# Mutating a minibinder against a Cyanophyceae carrier domain-containing protein

The target was a carrier domain-containing protein from Cyanophyceae.

Target sequence: MEEQLTAKQMNAEEVQDWLANQIAEQLGTDADEIDIRVPFDSYGLDSVQAMSIANFGKQHLGLNISPLVMWNYPNIESLSQFLAEELAQANLETFEI

Starting minibinder: SESRLARAARLLREGVEFFGQAGREIEEMARNGDDPALVARNTRNFRRDHRQVLRKIARILAAQ

This is the structural model for those sequences.
Amino acid sequence: MEEQLTAKQMNAEEVQDWLANQIAEQLGTDADEIDIRVPFDSYGLDSVQAMSIANFGKQHLGLNISPLVMWNYPNIESLSQFLAEELAQANLETFEI
Amino acid sequence: SESRLARAARLLREGVEFFGQAGREIEEMARNGDDPALVARNTRNFRRDHRQVLRKIARILAAQ
Repeated sequence: MEEQLTAKQMNAEEVQDWLANQIAEQLGTDADEIDIRVPFDSYGLDSVQAMSIANFGKQHLGLNISPLVMWNYPNIESLSQFLAEELAQANLETFEI
Repeated sequence: SESRLARAARLLREGVEFFGQAGREIEEMARNGDDPALVARNTRNFRRDHRQVLRKIARILAAQ
């Protein structure tokens, strides 16, 4: 049986680009129109859209993105930096086998 | 029609998990003696966002 031990290997810029694309799709707009330093709710991302993005981030990044994480890191720049750091820590702690 | 109900059910399940986790984390912060102002801010954000999600689900279910 082949074990799925793959963790997502995304740096902060890659996470940032991923988030911008997900948000642009939710809003029906161009990713270029999203300012990475503006809080999510300031450009109209509602709580359902944020919840959907968090669910996709869990599936794509392997991180549990709770509402508290999104409230504490409420823009693309800060959230992407936090998530990339979490992914790096998860990779360093993967030695259970 | 079934896609509307399926979407509402999915959002409800996701909301239970998402806000259930937030609620447990806020309670843990309070139990651990974290900054009360931060606990209060997280609680306000919880109530705001939870209400928004529930309103959206209700609108989906009310659509005729």

Every structure and every effect reported here rests on computational prediction rather than measurement.

## Around target Pro67, Ser47 and Trp71

After A22R and Q52L, predicted affinity stood far below that of the parent, the starting design. In the binder's first helix, Ala22 had rested against target Pro67, while Gln52 in the second had hydrogen-bonded to target Ser47. The variant could not be placed reliably. Arginine may have been too bulky, and leucine's side chain cannot form hydrogen bonds.

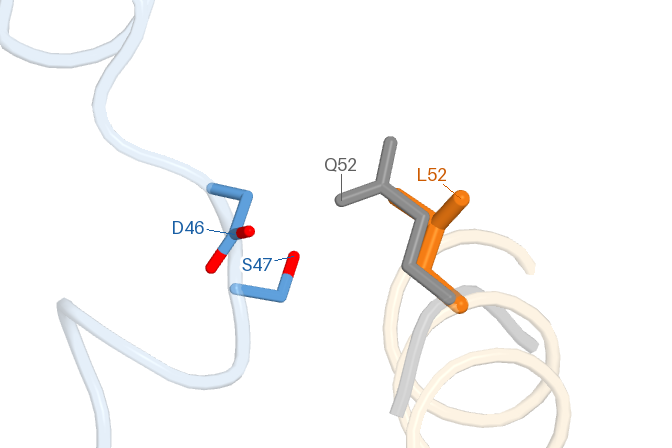
Q52L near target Asp46 and Ser47, overlaid on the parent's pose, with the old side chain gray, the new one orange and target residues blue. Each close-up shows one of several predicted models, with close polar atoms joined by dashes; the discussion ignores those that don't recur across predictions.

With N42R, modelled binding was diminished. Asn42, in the second helix, had packed against target Trp71, whereas arginine hydrogen-bonded to target Asn72 instead. The new bond apparently did not repay the lost packing.

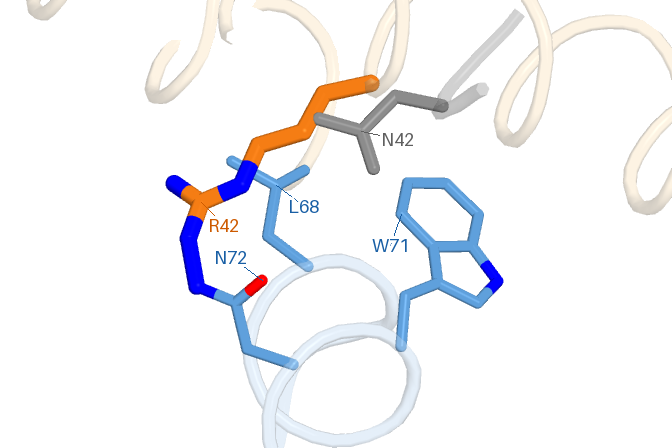
N42R with target Leu68, Trp71 and Asn72.

The pair F18W and N42H was predicted to be affinity-enhancing. In the first helix, Trp18 kept phenylalanine's contacts with target Met51, Ala54, Ser66 and Pro67, and its larger ring also reached Ile65 and Met70. His42 bonded to target Asn72 while packing on Leu68 and Trp71. Either could have helped, and both were carried forward in the new parent.

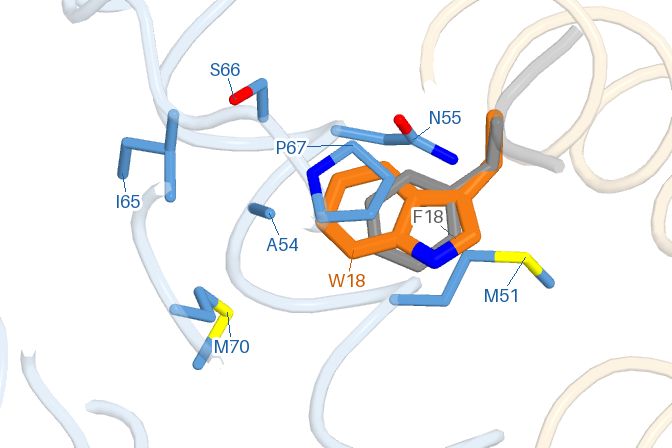
F18W among target Met51, Ala54, Ile65, Pro67 and Met70.

## Around target Val48 and Met51

Together, L11F and Q21F were a large predicted loss for binding. In the first helix, Leu11 had packed on target Val48 and Met51, but phenylalanine only grazed Met51. Phe21 still touched target Ser66 but lacked glutamine's hydrogen bond to Lys58. Neither ring added a contact.

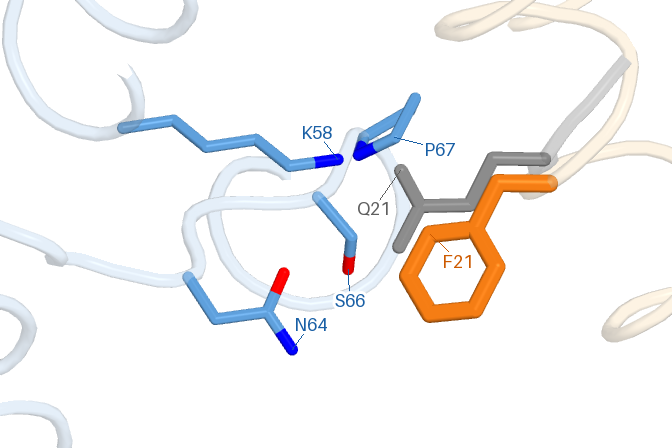
Q21F near target Lys58, Asn64, Ser66 and Pro67.

The V53F variant did essentially nothing to computed binding, and the parent was kept. Valine and phenylalanine both packed from the second helix onto target Val48 and Met51, suggesting that this hydrophobic patch tolerated extra bulk without rewarding it.

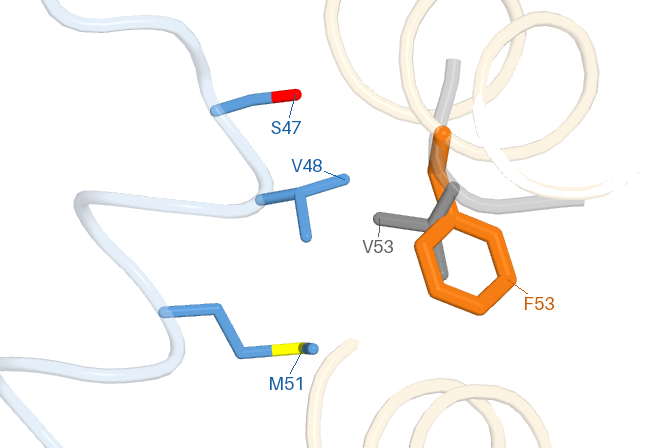
V53F beside target Ser47, Val48 and Met51.

## Along the binder's first helix

Expected affinity after F19V and A22N fell far below the parent's, and no dependable pose emerged. Binder Phe19 had only brushed target Met51, so it may have mattered more to the binder's own fold. Asparagine put a larger, polar group where Ala22 had fitted against target Pro67 and Trp71.

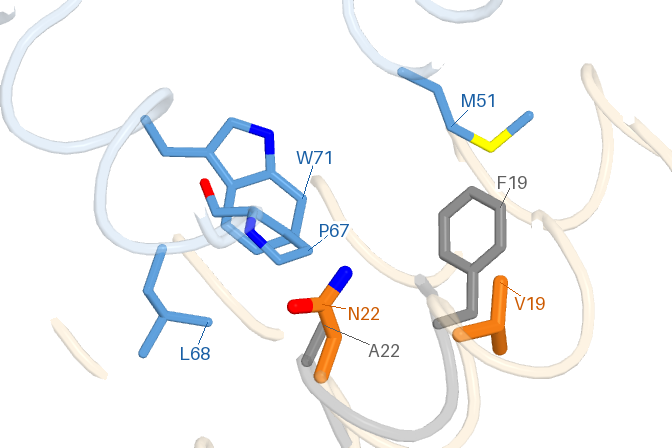
A22N and F19V overlaid on the parent's pose, near target Met51, Pro67, Leu68 and Trp71.

With E27R, predicted binding was preserved, and the parent stayed. Neither side chain at binder position 27 made a lasting target contact, which probably explains why reversing the charge mattered so little.

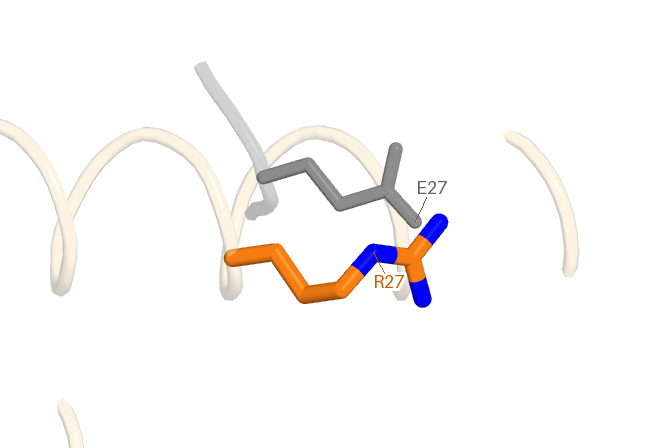
E27R, with no target residue close enough to be drawn.

The combination of I26R and F46Y was modelled as strongly affinity-reducing. Binder Ile26 had lightly touched target Leu68 and Trp71, and Phe46, in the second helix, had grazed Trp71. Neither replacement held a contact. Binder Glu25 gained a bond to the target Leu68 backbone, but Leu11 left Val48. The more polar side chains may have disturbed packing between the binder's helices.

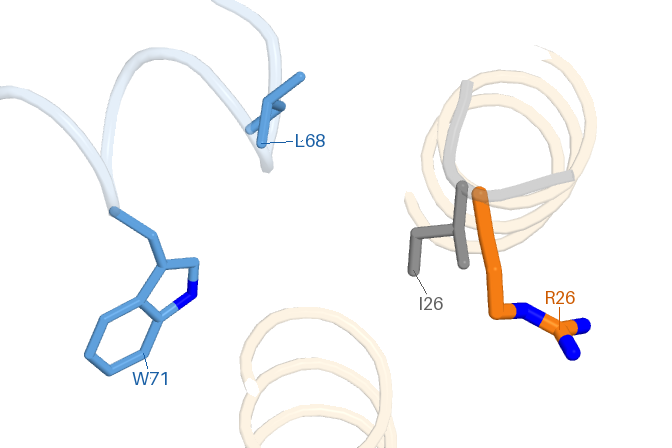
I26R near target Leu68 and Trp71.

E14K with E25Q was a predicted loss for binding. Binder Glu14 had packed on target Met51, whereas lysine only skimmed Met51 and Asn55. Gln25 stayed against target Leu68 but lost glutamate's hydrogen bond to Ser66, perhaps because a neutral amide is a weaker acceptor. A new salt bridge from binder Arg48 to target Asp41 apparently did not compensate.

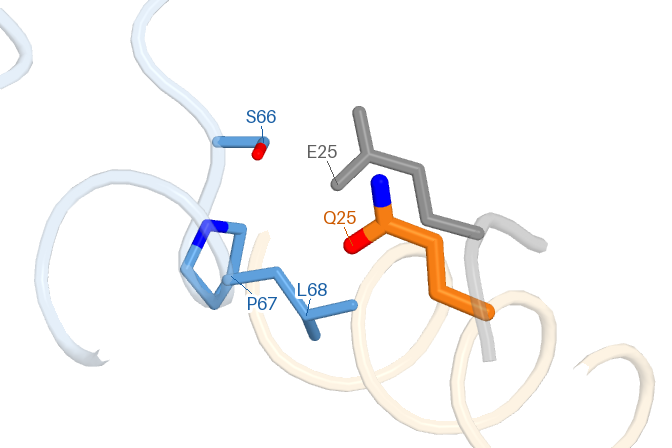
E25Q beside target Ser66, Pro67 and Leu68.

## Between target Ser47 and Trp71

The variant carrying A22F and D49N greatly reduced computed binding. Binder Phe22 added target Leu68 to alanine's contacts with Pro67 and Trp71. In the second helix, Asp49 had packed on target Ser47 and hydrogen-bonded to Trp71, while asparagine bonded only to Ser47. The lost bond or crowding by the ring could have been responsible.

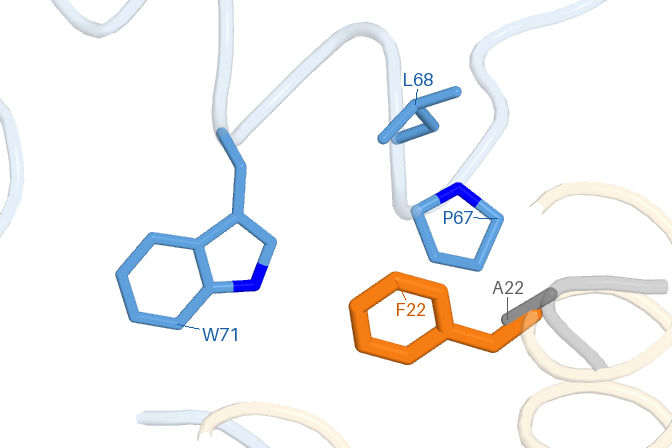
A22F against target Pro67, Leu68 and Trp71.

After A22G and D49W, predicted affinity stood above the parent's. Binder Gly22 made only faint contact with target Pro67 and Leu68. Trp49 gave up aspartate's bond to Trp71 but spread across target Ser47, Ala50, Met70 and Trp71, and its backbone bonded to Ser47. Binder Trp18 also reached target Ala50, and Glu14 bonded to Asn55, though Leu11 left Val48. Broader hydrophobic packing was a plausible cause, but the mutations were not tested separately. This variant became the parent.

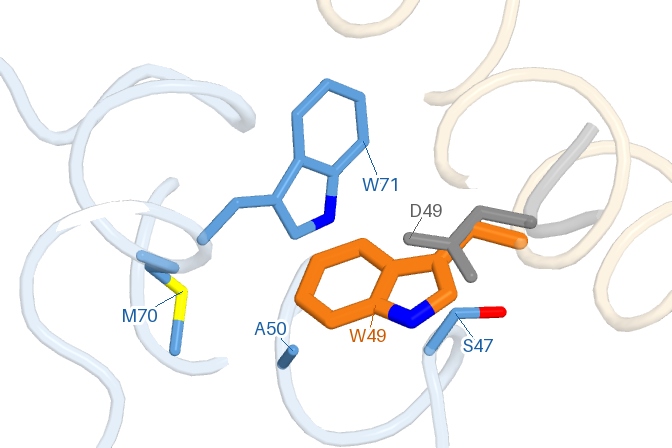
D49W among target Ser47, Ala50, Met70 and Trp71.

With R48E, modelled binding was about the same, and the parent was retained. Arg48, in the second helix, had formed a salt bridge with target Asp41, and glutamate found no stable partner. The bridge therefore seemed to contribute little, as is common for exposed ion pairs.

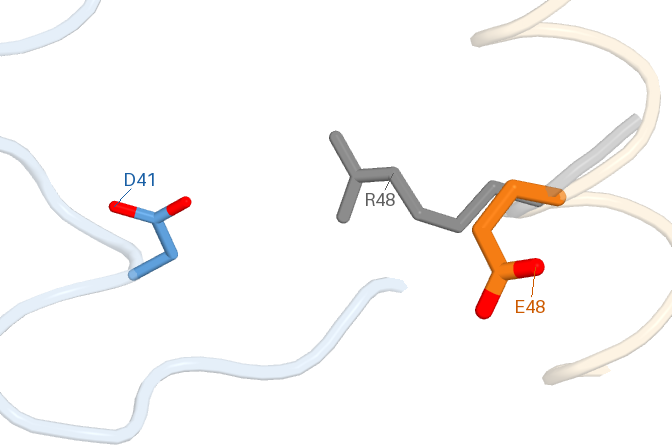
R48E near target Asp41.

## Helical positions facing target Ser47, Val48 and Leu68

E14A with V53P was predicted to be strongly affinity-reducing. Binder Ala14 still touched target Met51 but lost the bond to Asn55. Pro53 kept target Val48 while losing Ser47 and Met51, and proline may have distorted the second helix, since it lacks a backbone NH. New contacts from binder Phe19 to target Ser47 and from Gln52 to Asp46 did not rescue the variant.

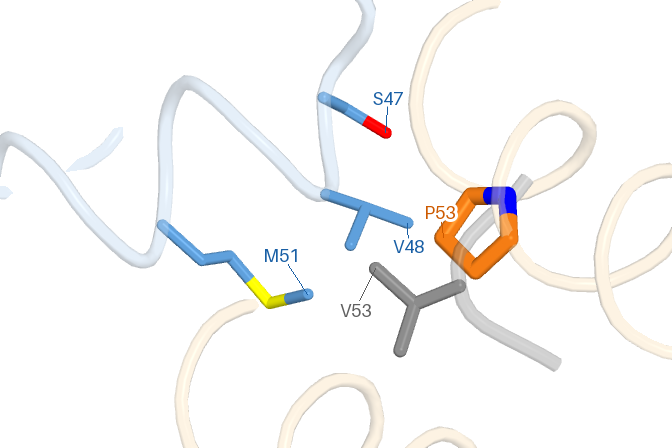
V53P beside target Ser47, Val48 and Met51.

G22M and M29Q together were a large computed loss for binding. Binder Met22 packed on target Pro67 and Trp71, more contact than glycine had made, and position 29 grazed Leu68 before and after. However, binder Gln21 lost its bond to target Asn64, and Val53 left Met51. A bulky residue 22 may again have shifted the binder, although it was never changed alone.

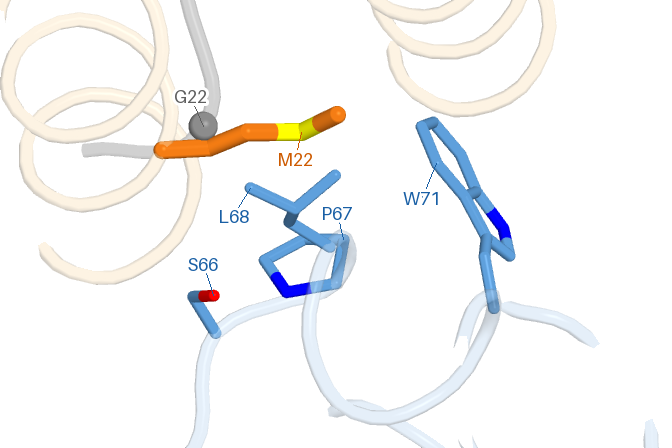
G22M against target Ser66, Pro67, Leu68 and Trp71.

The variant with E25N and Q52E sharply reduced expected binding. Binder Asn25 kept the contacts with target Ser66 and Leu68, though Gln21 lost its bond to Asn64. Glu52 still bonded to target Ser47 but lost glutamine's packing and its bond to that residue's backbone. Glutamate's side chain cannot donate a hydrogen bond, and its charge may have been repelled by nearby target Asp46.

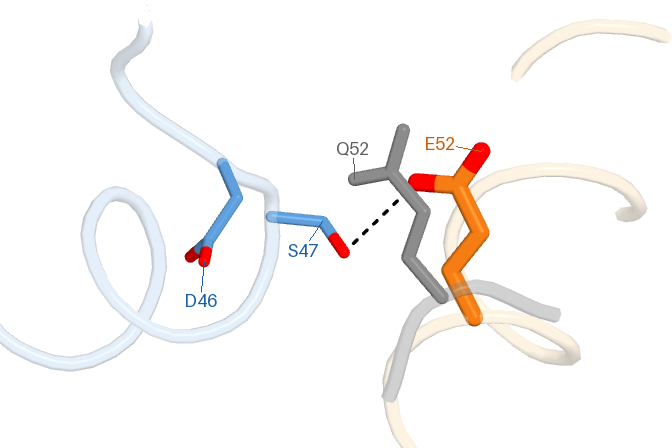
Q52E near target Asp46 and Ser47.

After V53L, predicted affinity stood above the parent's, and the mutation was carried forward. The contacts did not explain this. Valine had touched target Ser47, Val48 and Met51, leucine touched only Val48, and binder Glu14 and Gln21 each lost an interaction. Leucine favors helices more than valine does, so it may have steadied the binder.

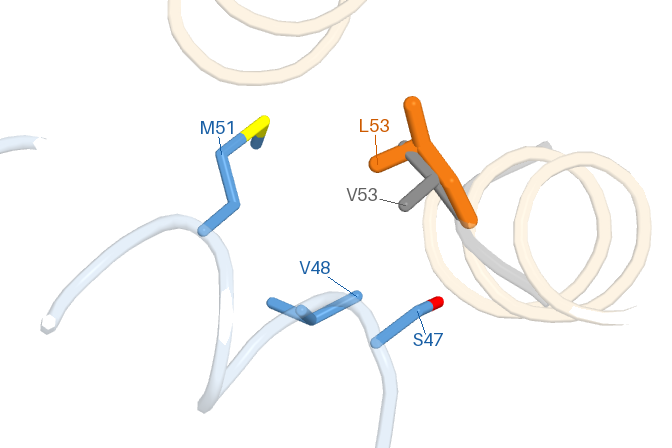
V53L beside target Ser47, Val48 and Met51.

## The surface from target Met51 to Trp71

With E14V and W18V, modelled binding was greatly diminished, and the binder had no trustworthy pose. Binder Glu14 had bonded to target Asn55, while Trp18 had covered a patch from Ala50 and Met51 to Pro67 and Met70 and bonded to the Ile65 backbone. Valine is too short to span that surface, and its side chain could supply neither bond.

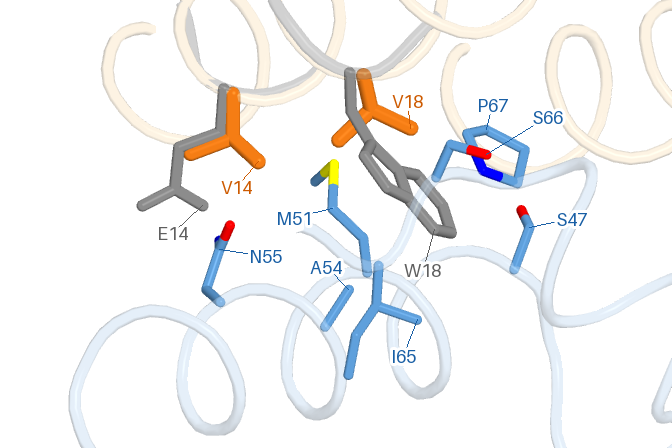
W18V and E14V overlaid on the parent's pose, near target Met51, Ala54, Asn55, Ile65 and Pro67.

N45H was predicted to be affinity-reducing. Both side chains packed from the second helix onto target Trp71, but the surroundings changed. Binder Ile26, Trp49 and Leu53 lost their packing on target Leu68, Met70 and Val48, respectively. Binder Met29 gained Leu68 and the Leu53 backbone bonded to Ser47, suggesting that the larger ring had nudged the binder into a poorer fit.

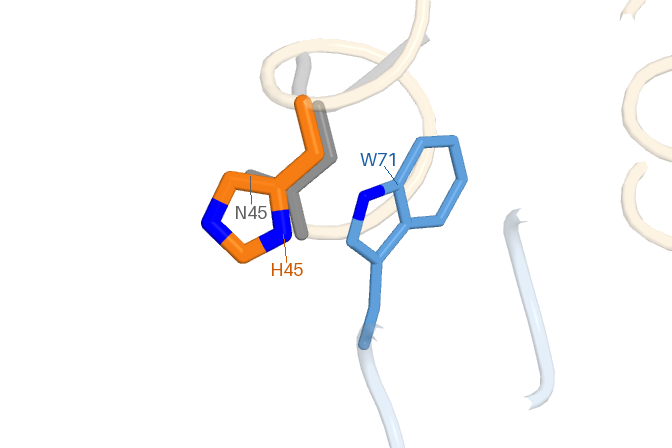
N45H against target Trp71.

W18Y was a computed loss for binding. Binder Tyr18 kept target Met51, Ala54, Ser66 and Pro67 but lost Ala50, Met70 and the bond to the Ile65 backbone. Binder Glu14, Gln52 and Leu53 also lost contacts, although Leu53 gained Met51. This single mutation suggested that tryptophan's larger ring and indole NH suited the site better.

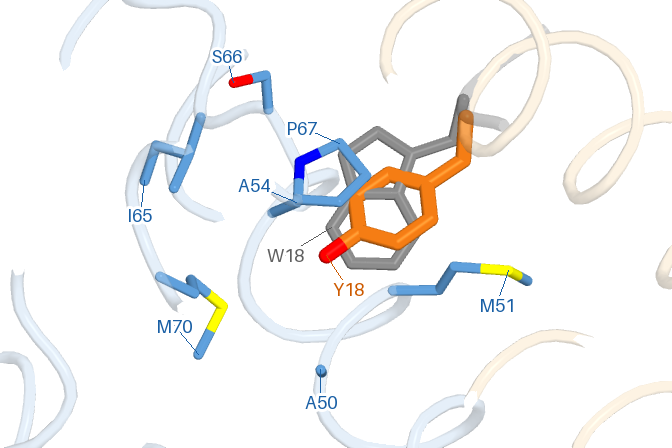
W18Y among target Ala50, Met51, Ala54, Ile65, Pro67 and Met70.

## What the target wants from a binder

The best design carried F18W, A22G, N42H, D49W and V53L. It was predicted to bind far better than the starting design, with a confidently modelled interface.

Final sequence: SESRLARAARLLREGVEWFGQGGREIEEMARNGDDPALVARHTRNFRRWHRQLLRKIARILAAQ

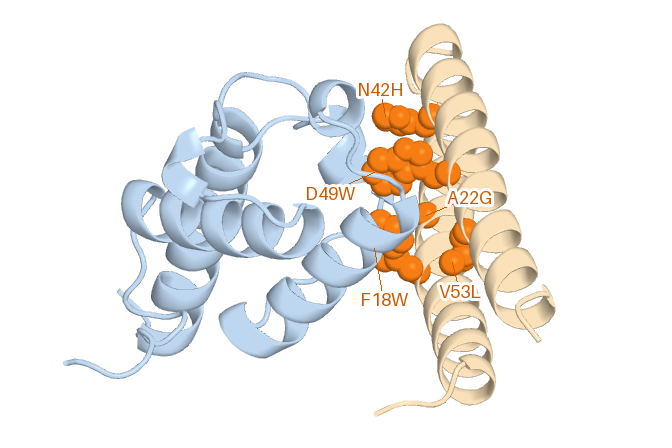
The final complex, with the target pale blue, the binder pale orange and the side chains that differ from the start as orange spheres.

The predictions favored tryptophans at binder positions 18 and 49, covering the largely hydrophobic target surface of Ala50, Met51, Pro67, Met70 and Trp71, with the more direct evidence at 18. They also favored a tiny residue at 22, leucine at 53 against target Val48, and asparagine over histidine at 45. His42 combined packing on target Trp71 with a bond to Asn72, though it was never tested alone.

Around this core, the favored design kept hydrogen bonds from binder Glu14 to target Asn55, Glu25 to Ser66, and Gln52 to Ser47. Charge at binder positions 27 and 48 mattered little.

The predictions argued against arginine at 42 and smaller side chains at 18. On the less certain evidence of paired mutations, they also disfavored anything larger than alanine at 22, proline at 53, more polar residues at 26 and 46, and replacing Glu14, Glu25 or Gln52.